# Shaping a nanobody against a Bacillus glutaredoxin domain

A lysine projects from a helix of our target, a glutaredoxin domain-containing protein from Bacillus, and a nanobody meets it with both an acidic side chain and the backbone of a loop. We follow edits to this nanobody, comparing each design with the parent sequence, meaning the best one so far. All structures and binding effects here are computed predictions, not experimental findings.

Target: MNLVMFKTVMCPKCAVISKFLRDQGVTFAVVDAEKQQKLVENFQIMSVPTTILLADDETEIARTTGVNPVELMELIHRLREGEMSNV

Starting nanobody: QVQLQESGGGLVQAGGSLRLSCVASGRISSSDTMVWFRQAPGKERKFVAAIDNTRTAYAESVKGRFTISRDNAKNTVHLQMNSLKPEDTAVYYCHSDEPNSFYFYWGKGTQVTVSS

Co-folded model of the target and the binder:
């Protein structure tokens, strides 16, 4: 499992999420929603930031939009549980 | 448009308690996420606690000591801070996020100082 954040260059909410994820010690990938149109279409991204937990086959497990630390912590917990199971 | 105002900060000795309030001057939906962040001098702003419609989350450093709650009738979010430590010294900021929009808001902050 891995965590992916869809963002744009000018995204103040994205900065809040990035700091939050770093503070939690979580590795995450970033997708530029202005450059990666096929990914935006595939995942039906309607706003940024959108943070998605992906399975190993890149299917979506869960998502959260905006700055919601409650939902972000849930994604992080699931990510960490998956990592423990795969060790 | 929403404006957020924090209150309830001050000087307290270690082991003491404070109750912070954040009052919104505009409409806040029960689906909006309300968050407390804090910033120590020279440090980055860090997550403390959050509440959405039904659920809460806390930073590990405050679990069991801090409690976030909301009163939707008064457009107010509270942070009850117990067993305060000098490490809790910071400016505490209230934050609200409208889901699926670019709108989000910050308060101006309230100082909490915990003396040893």
């Amino acid at each position: 499992m891995n965590l992916v954040m869809f963002k744009t260059v000018m995204c103040p909410k994205c900065a809040v999420i990035s700091k939050f994820l770093r503070d939690q010690g979580v590795t995450f990938a970033v997708v530029d929603a202005e450059k990666q149109q096929k990914l935006v279409e595939n995942f039906q991204i309607m706003s940024v930031p959108t943070t998605i937990l992906l399975a190993d086959d890149e299917t979506e497990i869960a998502r959260t939009t905006g700055v919601n630390p409650v939902e972000l912590m849930e994604l992080i917990h699931r990510l960490r549980e998956g990592e423990m199971s795969n060790v | 448009q929403v404006q957020l105002q924090e209150s309830g900060g001050g000087l307290v000795q270690a082991g003491g308690s404070l109750r912070l309030s954040c009052v919104a001057s505009g409409r806040i939906s029960s689906s909006d996420t309300m968050v407390w962040f804090r910033q120590a001098p020279g440090k980055e702003r860090k997550f403390v606690a959050a509440i959405d419609n039904t659920r809460t989350a806390y930073a590990e450093s405050v679990k069991g000591r801090f409690t976030i709650s909301r009163d939707n009738a008064k457009n107010t979010v509270h942070l009850q801070m117990n067993s305060l430590k000098p490490e809790d010294t910071a400016v505490y900021y209230c934050h609200s996020d409208e889901p699926n929009s670019f709108y989000f808001y910050w308060g101006k902050g309230t100082q909490v100082t915990v003396s040893s």

Numbering runs sequentially along each chain, without an antibody numbering scheme. The target's lysine is Lys13. In the binder's third variable loop, CDR3, Asp97 forms a salt bridge with it, while Glu98, Ser101 and Tyr103 hydrogen-bond to it through their backbones. In CDR1, Thr33 hydrogen-bonds to target Asn68, and CDR2 lies over target Pro69 and Val70. The framework contributes too, with Phe37 against target Val16 and Phe47 against target Phe20 and Pro69.

## 1. R55F, A57D, D97N

The predicted outcome of R55F, A57D and D97N is a large loss of binding. In the parent sequence, CDR2 residues Arg55 and Ala57 rest on target Val70, and Arg55 pairs with target Glu71 and Glu74. The edits remove the charges behind those salt bridges and the one to target Lys13, while placing an acid beside a hydrophobic valine. Any of these could hurt, and no reliable pose emerges to separate them.

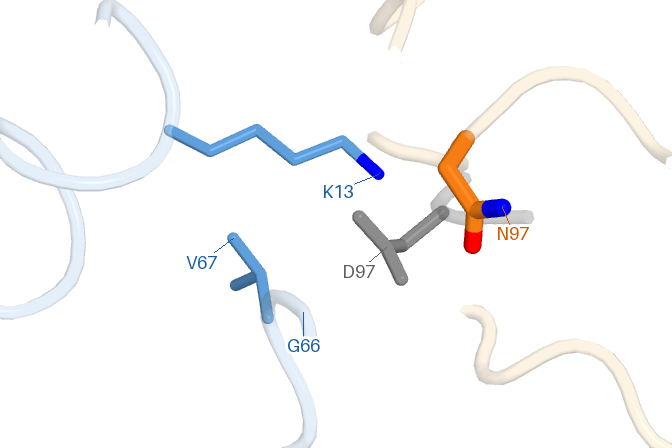
D97N is overlaid on the parent pose near target Lys13, Gly66 and Val67, with the old side chain gray, the new one orange and target residues blue. Here and below, any dashes link polar atoms that lie close in one sampled model; the text goes by what most predictions agree on, which may be fewer bonds.

## 2. D52T, D97W, N100Q

If you make D52T, D97W and N100Q, predicted binding drops sharply. Binder Asp97 fits against target Gly66 and Val67, hydrogen-bonding to the valine's backbone, while binder Asn100 bonds to target Thr65. A bulky, neutral tryptophan probably suits the aspartate's niche poorly, though the new contacts are uncertain. We keep the starting sequence.

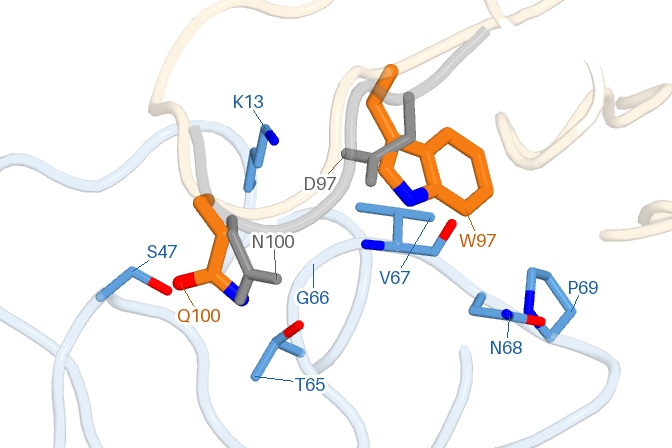
D97W and N100Q are overlaid on the parent pose near target Lys13, Ser47 and Thr65 through Pro69.

## 3. D52Q, S101T

For D52Q with S101T, the computed verdict is stabilizing for binding. In CDR2, Asp52 holds a negative charge close to target Glu71. Neutral Gln52 keeps the contact with target Val70 and adds a hydrogen bond to target Asn68. In CDR3, Thr101 preserves the backbone bond to target Lys13.

Less repulsion and a new hydrogen bond plausibly explain the gain, although neither edit is tested alone. The gain comes even though binder Glu44 loses its salt bridge to target Arg22, and binder Asn100 its bond to target Thr65. Both edits enter the parent sequence.

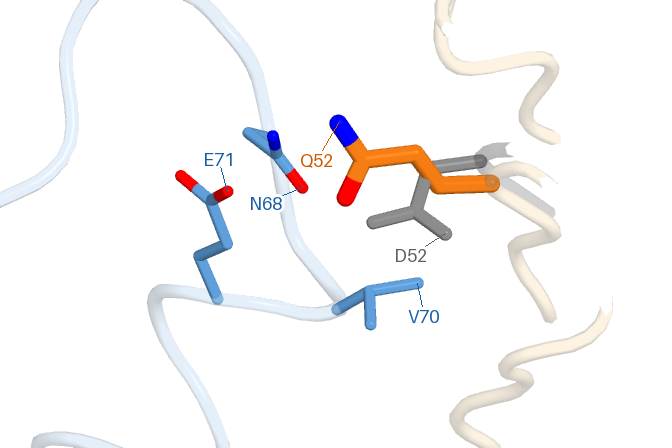
D52Q appears with target Asn68, Val70 and Glu71.

## 4. Y58R, D97T

The Y58R, D97T mutant is expected to bind far less avidly than the parent sequence. Tyr58 in CDR2 only grazes target Met73, so suspicion falls more on binder position 97, where threonine cannot form a salt bridge with target Lys13. Without a dependable pose, however, we cannot clear the new arginine.

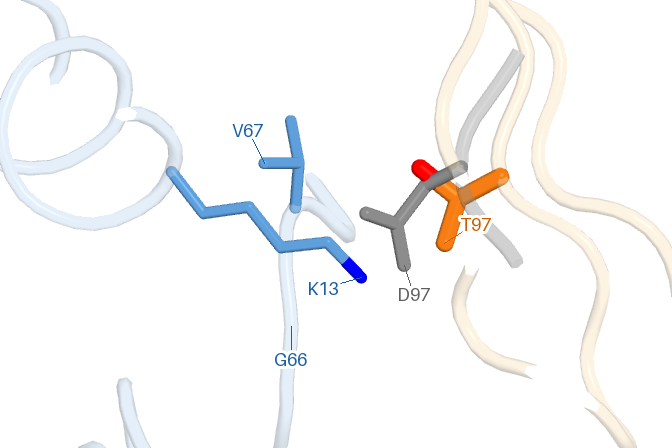
D97T is superimposed on the parent pose beside target Lys13, Gly66 and Val67.

## 5. T54S, F104Q

With T54S and F104Q, interaction with the target is predicted to be favoured. Position 54 in CDR2 makes no lasting contact before or after. In CDR3, Phe104 lies against target Pro12 and Lys13, whereas Gln104 retains only the lysine. A flexible polar side chain may suit this charged neighbourhood, but the contacts alone do not explain the gain. Both edits are carried forward.

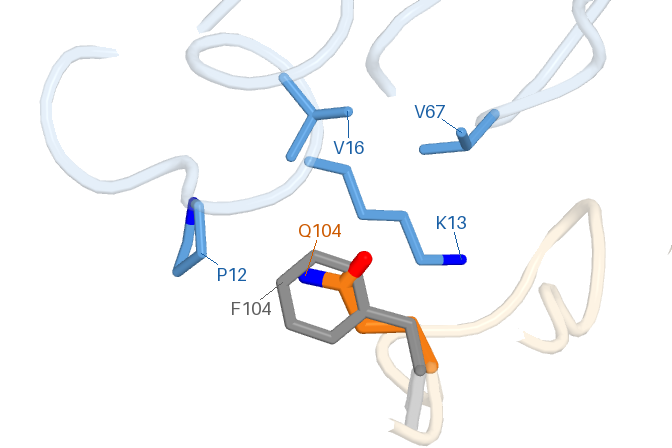
F104Q appears with target Pro12, Lys13, Val16 and Val67.

## 6. T33Q, T101I

The modelled outcome of T33Q and T101I is a large loss of binding, with no trustworthy placement of the nanobody. Binder Thr33 sits against target Asn68 and hydrogen-bonds to it, and glutamine may be too long for that spacing. Isoleucine at binder position 101 replaces a hydroxyl with hydrophobic bulk, which could disturb the backbone that engages target Lys13.

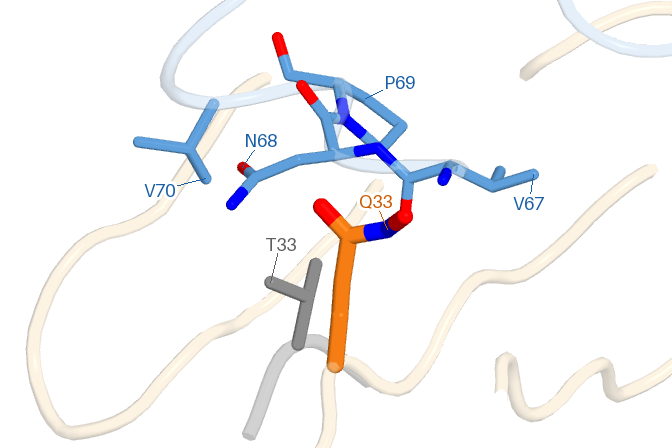
T33Q appears beside target Val67, Asn68, Pro69 and Val70.

## 7. D97S, T101L, Q104W

Make D97S, T101L and Q104W together, and predicted binding falls steeply. All three CDR3 positions contact target Lys13 in the parent sequence. The new arrangement is unresolved, but removing an acid and adding large hydrophobic groups probably makes a poorer environment for a positive charge.

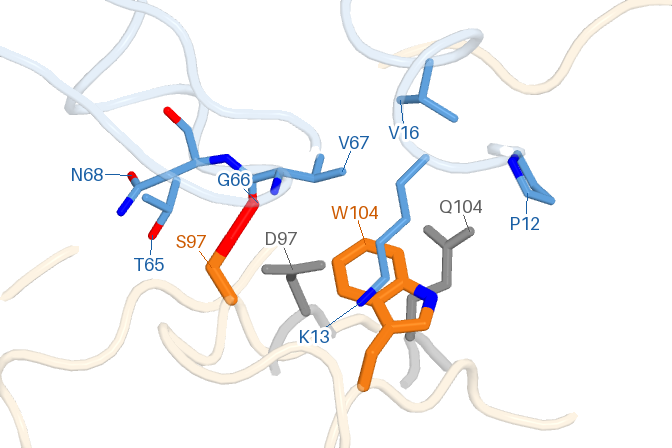
D97S and Q104W appear with target Pro12, Lys13, Val16 and Thr65 through Asn68.

## 8. T33G, R55K

The computed verdict on T33G with R55K is strongly destabilizing for binding. Glycine removes the CDR1 side chain that bonds to target Asn68. Binder Arg55 now lies against target Val70 and Glu74, forming a salt bridge with the latter. Lysine keeps the charge but lacks arginine's broad hydrogen-bonding tip. Either edit could be responsible, and the pose is uncertain.

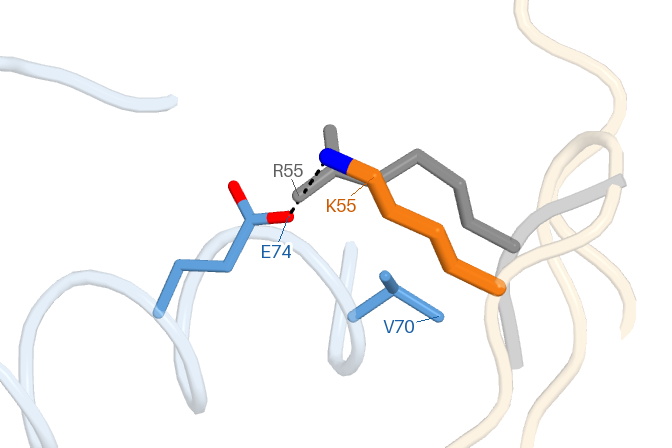
R55K appears beside target Val70 and Glu74.

## 9. I51K, R55L

The I51K, R55L mutant is predicted to bind much less avidly than the parent sequence, and it has no well-defined pose. Leucine cannot replace binder Arg55's salt bridge to target Glu74. Ile51, also in CDR2, hardly reaches target Val70, so a charge there might act by unsettling the nanobody's own packing.

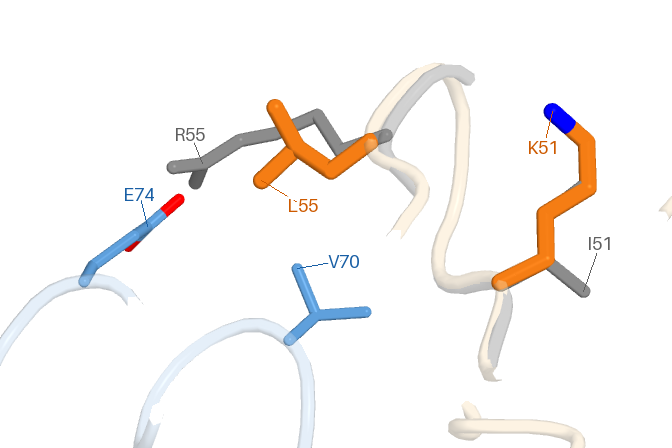
R55L and I51K are overlaid on the parent pose near target Val70 and Glu74.

## 10. T56S, T101E

Under T56S and T101E, the modelled interaction is strongly disfavoured. Yet Ser56 in CDR2 brushes target Val70 just as threonine does, and Glu101 in CDR3 keeps the backbone bond to target Lys13. These contacts leave the loss unexplained. Notice that adding an acid near a lysine does not guarantee a gain.

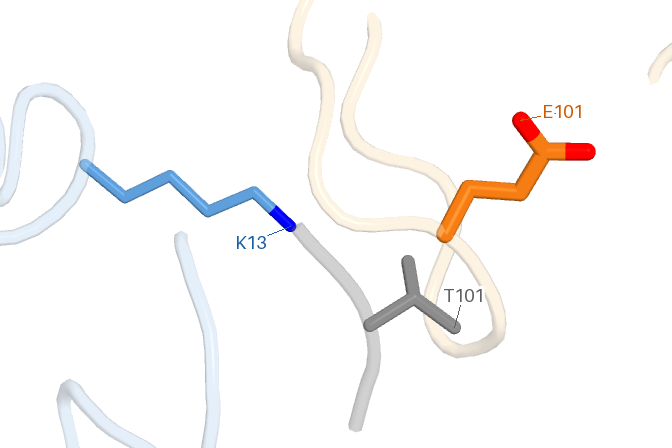
T101E appears beside target Lys13.

## 11. R55H, N100G

The predicted outcome of R55H and N100G is a large loss of binding. Histidine is shorter than arginine and mostly neutral, so it probably cannot sustain the salt bridge to target Glu74. Glycine removes the side chain of binder Asn100, a residue that now hydrogen-bonds to target Ser47. No convincing pose shows which matters, and design 5 remains the parent sequence.

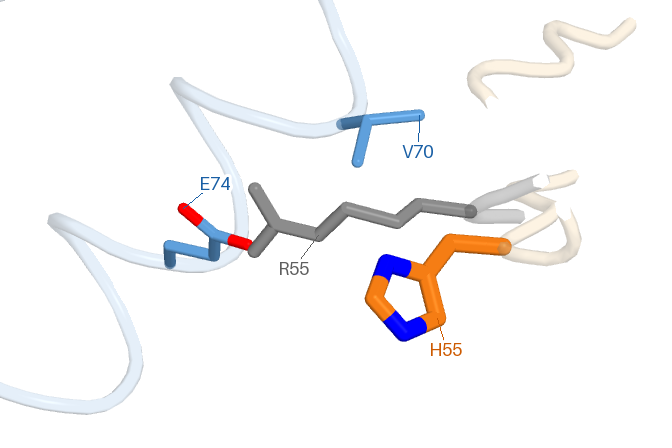
R55H appears with target Val70 and Glu74.

## 12. T33S, N100G, F102P

If you make T33S, N100G and F102P, predicted binding goes up. Binder Ser33 still rests on target Asn68, but its hydrogen bond goes to the backbone of target Val67. In CDR3, Gly100 gives up the bond to target Ser47, only skimming it and target Thr65. Pro102, like the phenylalanine it replaces, scarcely meets target Lys13.

The smaller serine may fit the target loop better, while glycine and proline may reshape CDR3. All three edits enter the parent sequence. Since N100G is tolerated here, R55H becomes the likelier cause of the loss in design 11.

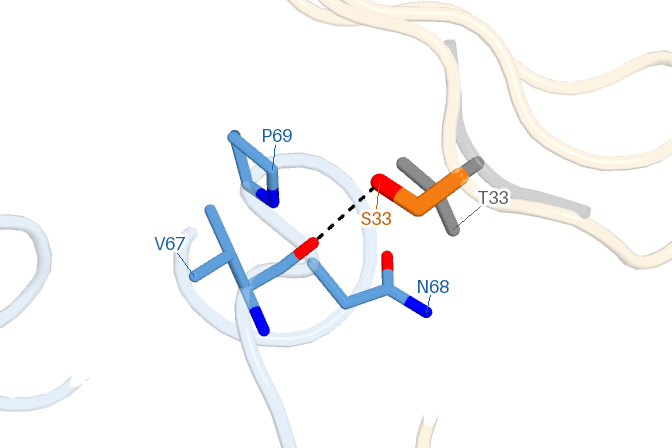
T33S appears beside target Val67, Asn68 and Pro69.

## 13. Q52G, R55P, D97N

For Q52G, R55P and D97N, the computed verdict is strongly destabilizing for binding, with the pose left in doubt. Binder Gln52 now hydrogen-bonds to target Asn68 and Glu71, and glycine has no side chain to do so. Binder Arg55 has only a glancing contact with target Val70, though proline could distort CDR2. Asparagine keeps roughly the shape of binder Asp97 but lacks the charge that pairs with target Lys13.

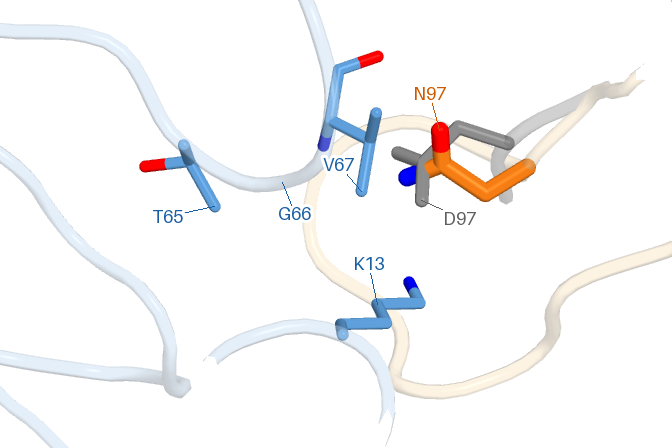
D97N is superimposed on the parent pose near target Lys13, Thr65, Gly66 and Val67.

## 14. Q52L, D97E, G100P

The Q52L, D97E, G100P mutant is expected to bind far less avidly than the parent sequence. Glutamate preserves binder Asp97's charge, but may be too long to engage both target Lys13 and the Val67 backbone. That inference is weak, because the pose is unreliable, leucine cannot make binder Gln52's hydrogen bonds, and proline restricts a flexible point in CDR3.

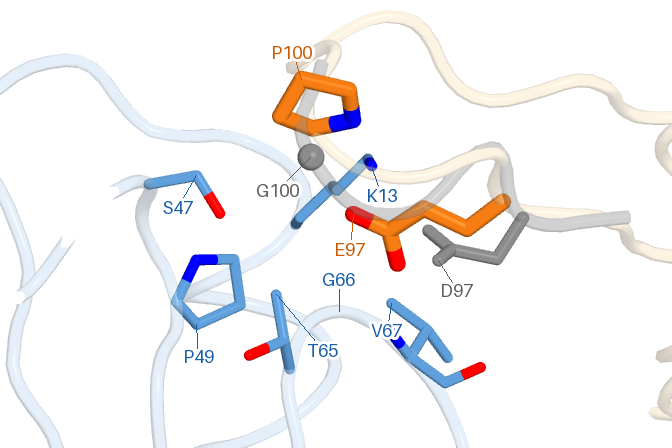
D97E and G100P are overlaid on the parent pose near target Lys13, Ser47, Pro49 and Thr65 through Val67.

## 15. D97G, P102A

With D97G and P102A, interaction is predicted to be heavily disfavoured, and no clear binding mode emerges. Binder Pro102 makes little direct contact, so the simplest explanation is removal of the aspartate that links target Lys13 and Val67. Both edits could also loosen CDR3, raising the cost of ordering it against the target.

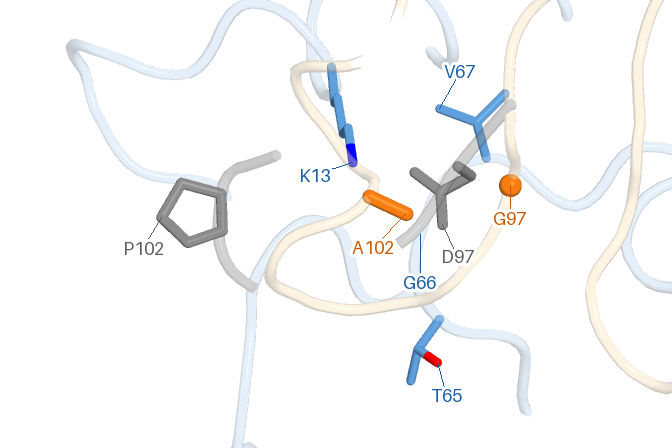
D97G and P102A appear with target Lys13, Thr65, Gly66 and Val67.

## 16. A57R, Y103L

The modelled outcome of A57R and Y103L is a large loss of binding. Ala57 in CDR2 nestles against target Val70 and Met73, a hydrophobic patch that may not accommodate a long, charged arginine. Binder Tyr103 bonds to target Lys13 through its backbone, which leucine could shift indirectly. The new geometry is too uncertain to check either idea.

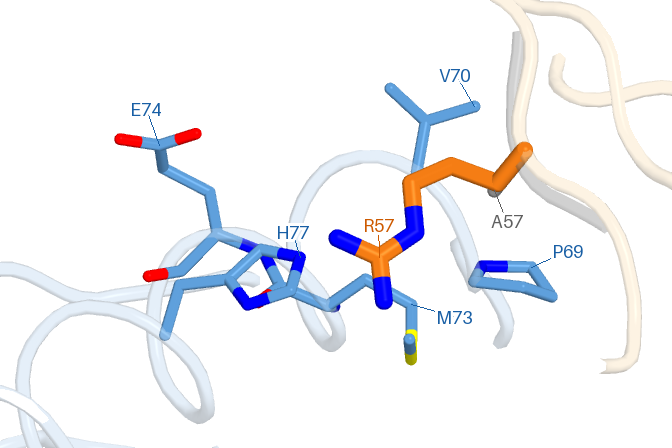
A57R is overlaid on the parent pose near target Pro69, Val70, Met73, Glu74 and His77.

## 17. H95N, Y103W

Make H95N and Y103W in CDR3, and predicted binding goes down sharply. Binder His95 leans on target Val67, whereas Asn95 finds no stable partner. Binder Trp103 spreads across target Lys13, Val16 and Val67 but lacks the earlier backbone bond to the lysine. Binder Glu98 also loses its backbone bond to that lysine, and Gln104 its packing there. New hydrophobic contact apparently fails to compensate for the disrupted arrangement.

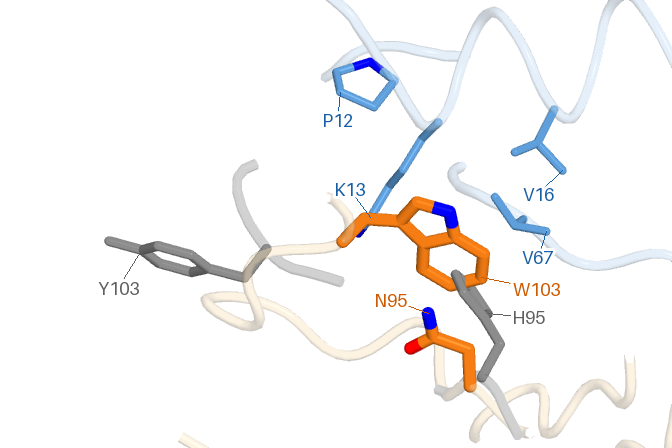
Y103W and H95N appear with target Pro12, Lys13, Val16 and Val67, with the parent binder overlaid on the new pose.

## 18. D97S, T101K, Y103P

The computed verdict on D97S, T101K and Y103P is strongly destabilizing for binding. Each affects a CDR3 partner of target Lys13: serine removes the opposite charge, lysine adds a like charge, and proline constrains a hydrogen-bonding stretch of backbone. All are plausible causes, with no credible pose to choose among them.

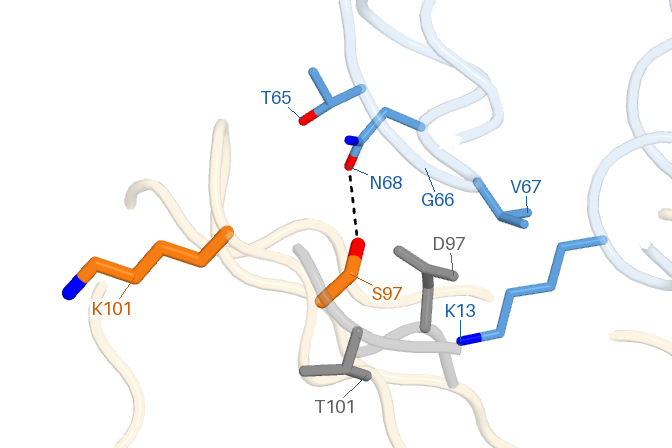
D97S and T101K appear with target Lys13 and Thr65 through Asn68.

## 19. S33T, Q104N

The S33T, Q104N mutant is predicted to bind much less avidly than the parent sequence. Restoring binder Thr33 moves its hydrogen bond from the target's Val67 backbone back to Asn68. Binder Asn104, though shorter than glutamine, still lies against target Lys13. The result fits a preference for serine's bond to the backbone, but the edits are not separated, and these modest contact changes do not fully explain so large a loss.

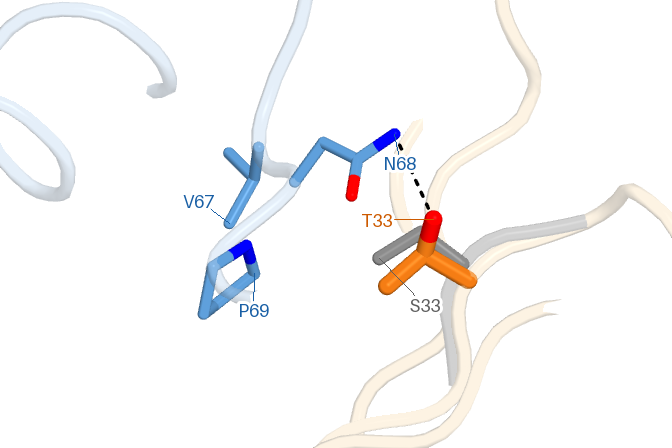
S33T appears beside target Val67, Asn68 and Pro69.

## What this target wants

Design 12 is the best overall, with a confidently modelled interface and far better predicted binding than the start. It carries T33S, D52Q, T54S, N100G, S101T, F102P and F104Q.

Final nanobody: QVQLQESGGGLVQAGGSLRLSCVASGRISSSDSMVWFRQAPGKERKFVAAIQNSRTAYAESVKGRFTISRDNAKNTVHLQMNSLKPEDTAVYYCHSDEPGTPYQYWGKGTQVTVSS

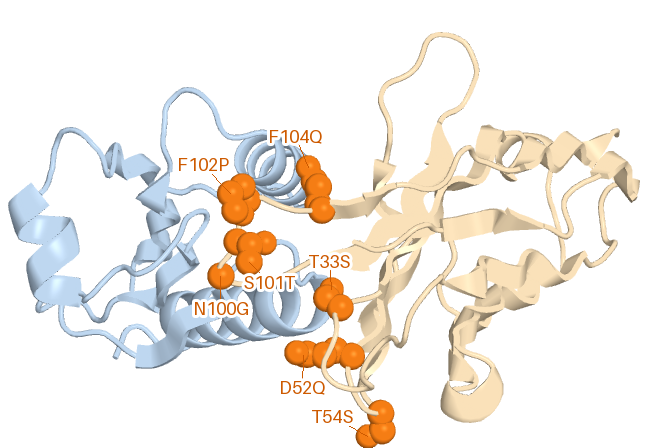
The final complex shows the target in pale blue, the binder in pale orange and side chains that differ from the start as orange spheres.

The predictions favour a CDR3 organized around target Lys13. Binder Asp97 supplies a short acid that also reaches the target's Val67 backbone, while Glu98, Thr101 and Tyr103 supply backbone hydrogen bonds. Binder Gln104 lies alongside the lysine, and His95 against target Val67. Every design replacing Asp97 fares far worse, although each carries other edits too.

Along the target's Val67 to Met73 stretch, the predictions favour a small hydroxyl side chain at binder position 33, a neutral amide at 52 and a small hydrophobic group at 57. Binder Val35, Phe37, Phe47 and Ala50 provide hydrophobic packing, with no alternatives tested. Arg55 is worth retaining because every design replacing it loses ground, though its final contact is slight.

The modelled losses argue against an acid facing target Glu71, a charge at binder position 57, and bulky hydrophobic or charged residues at 101. They also caution against gaining packing at the expense of the bonds around target Lys13. Because the edits come in groups, each of these preferences remains an inference.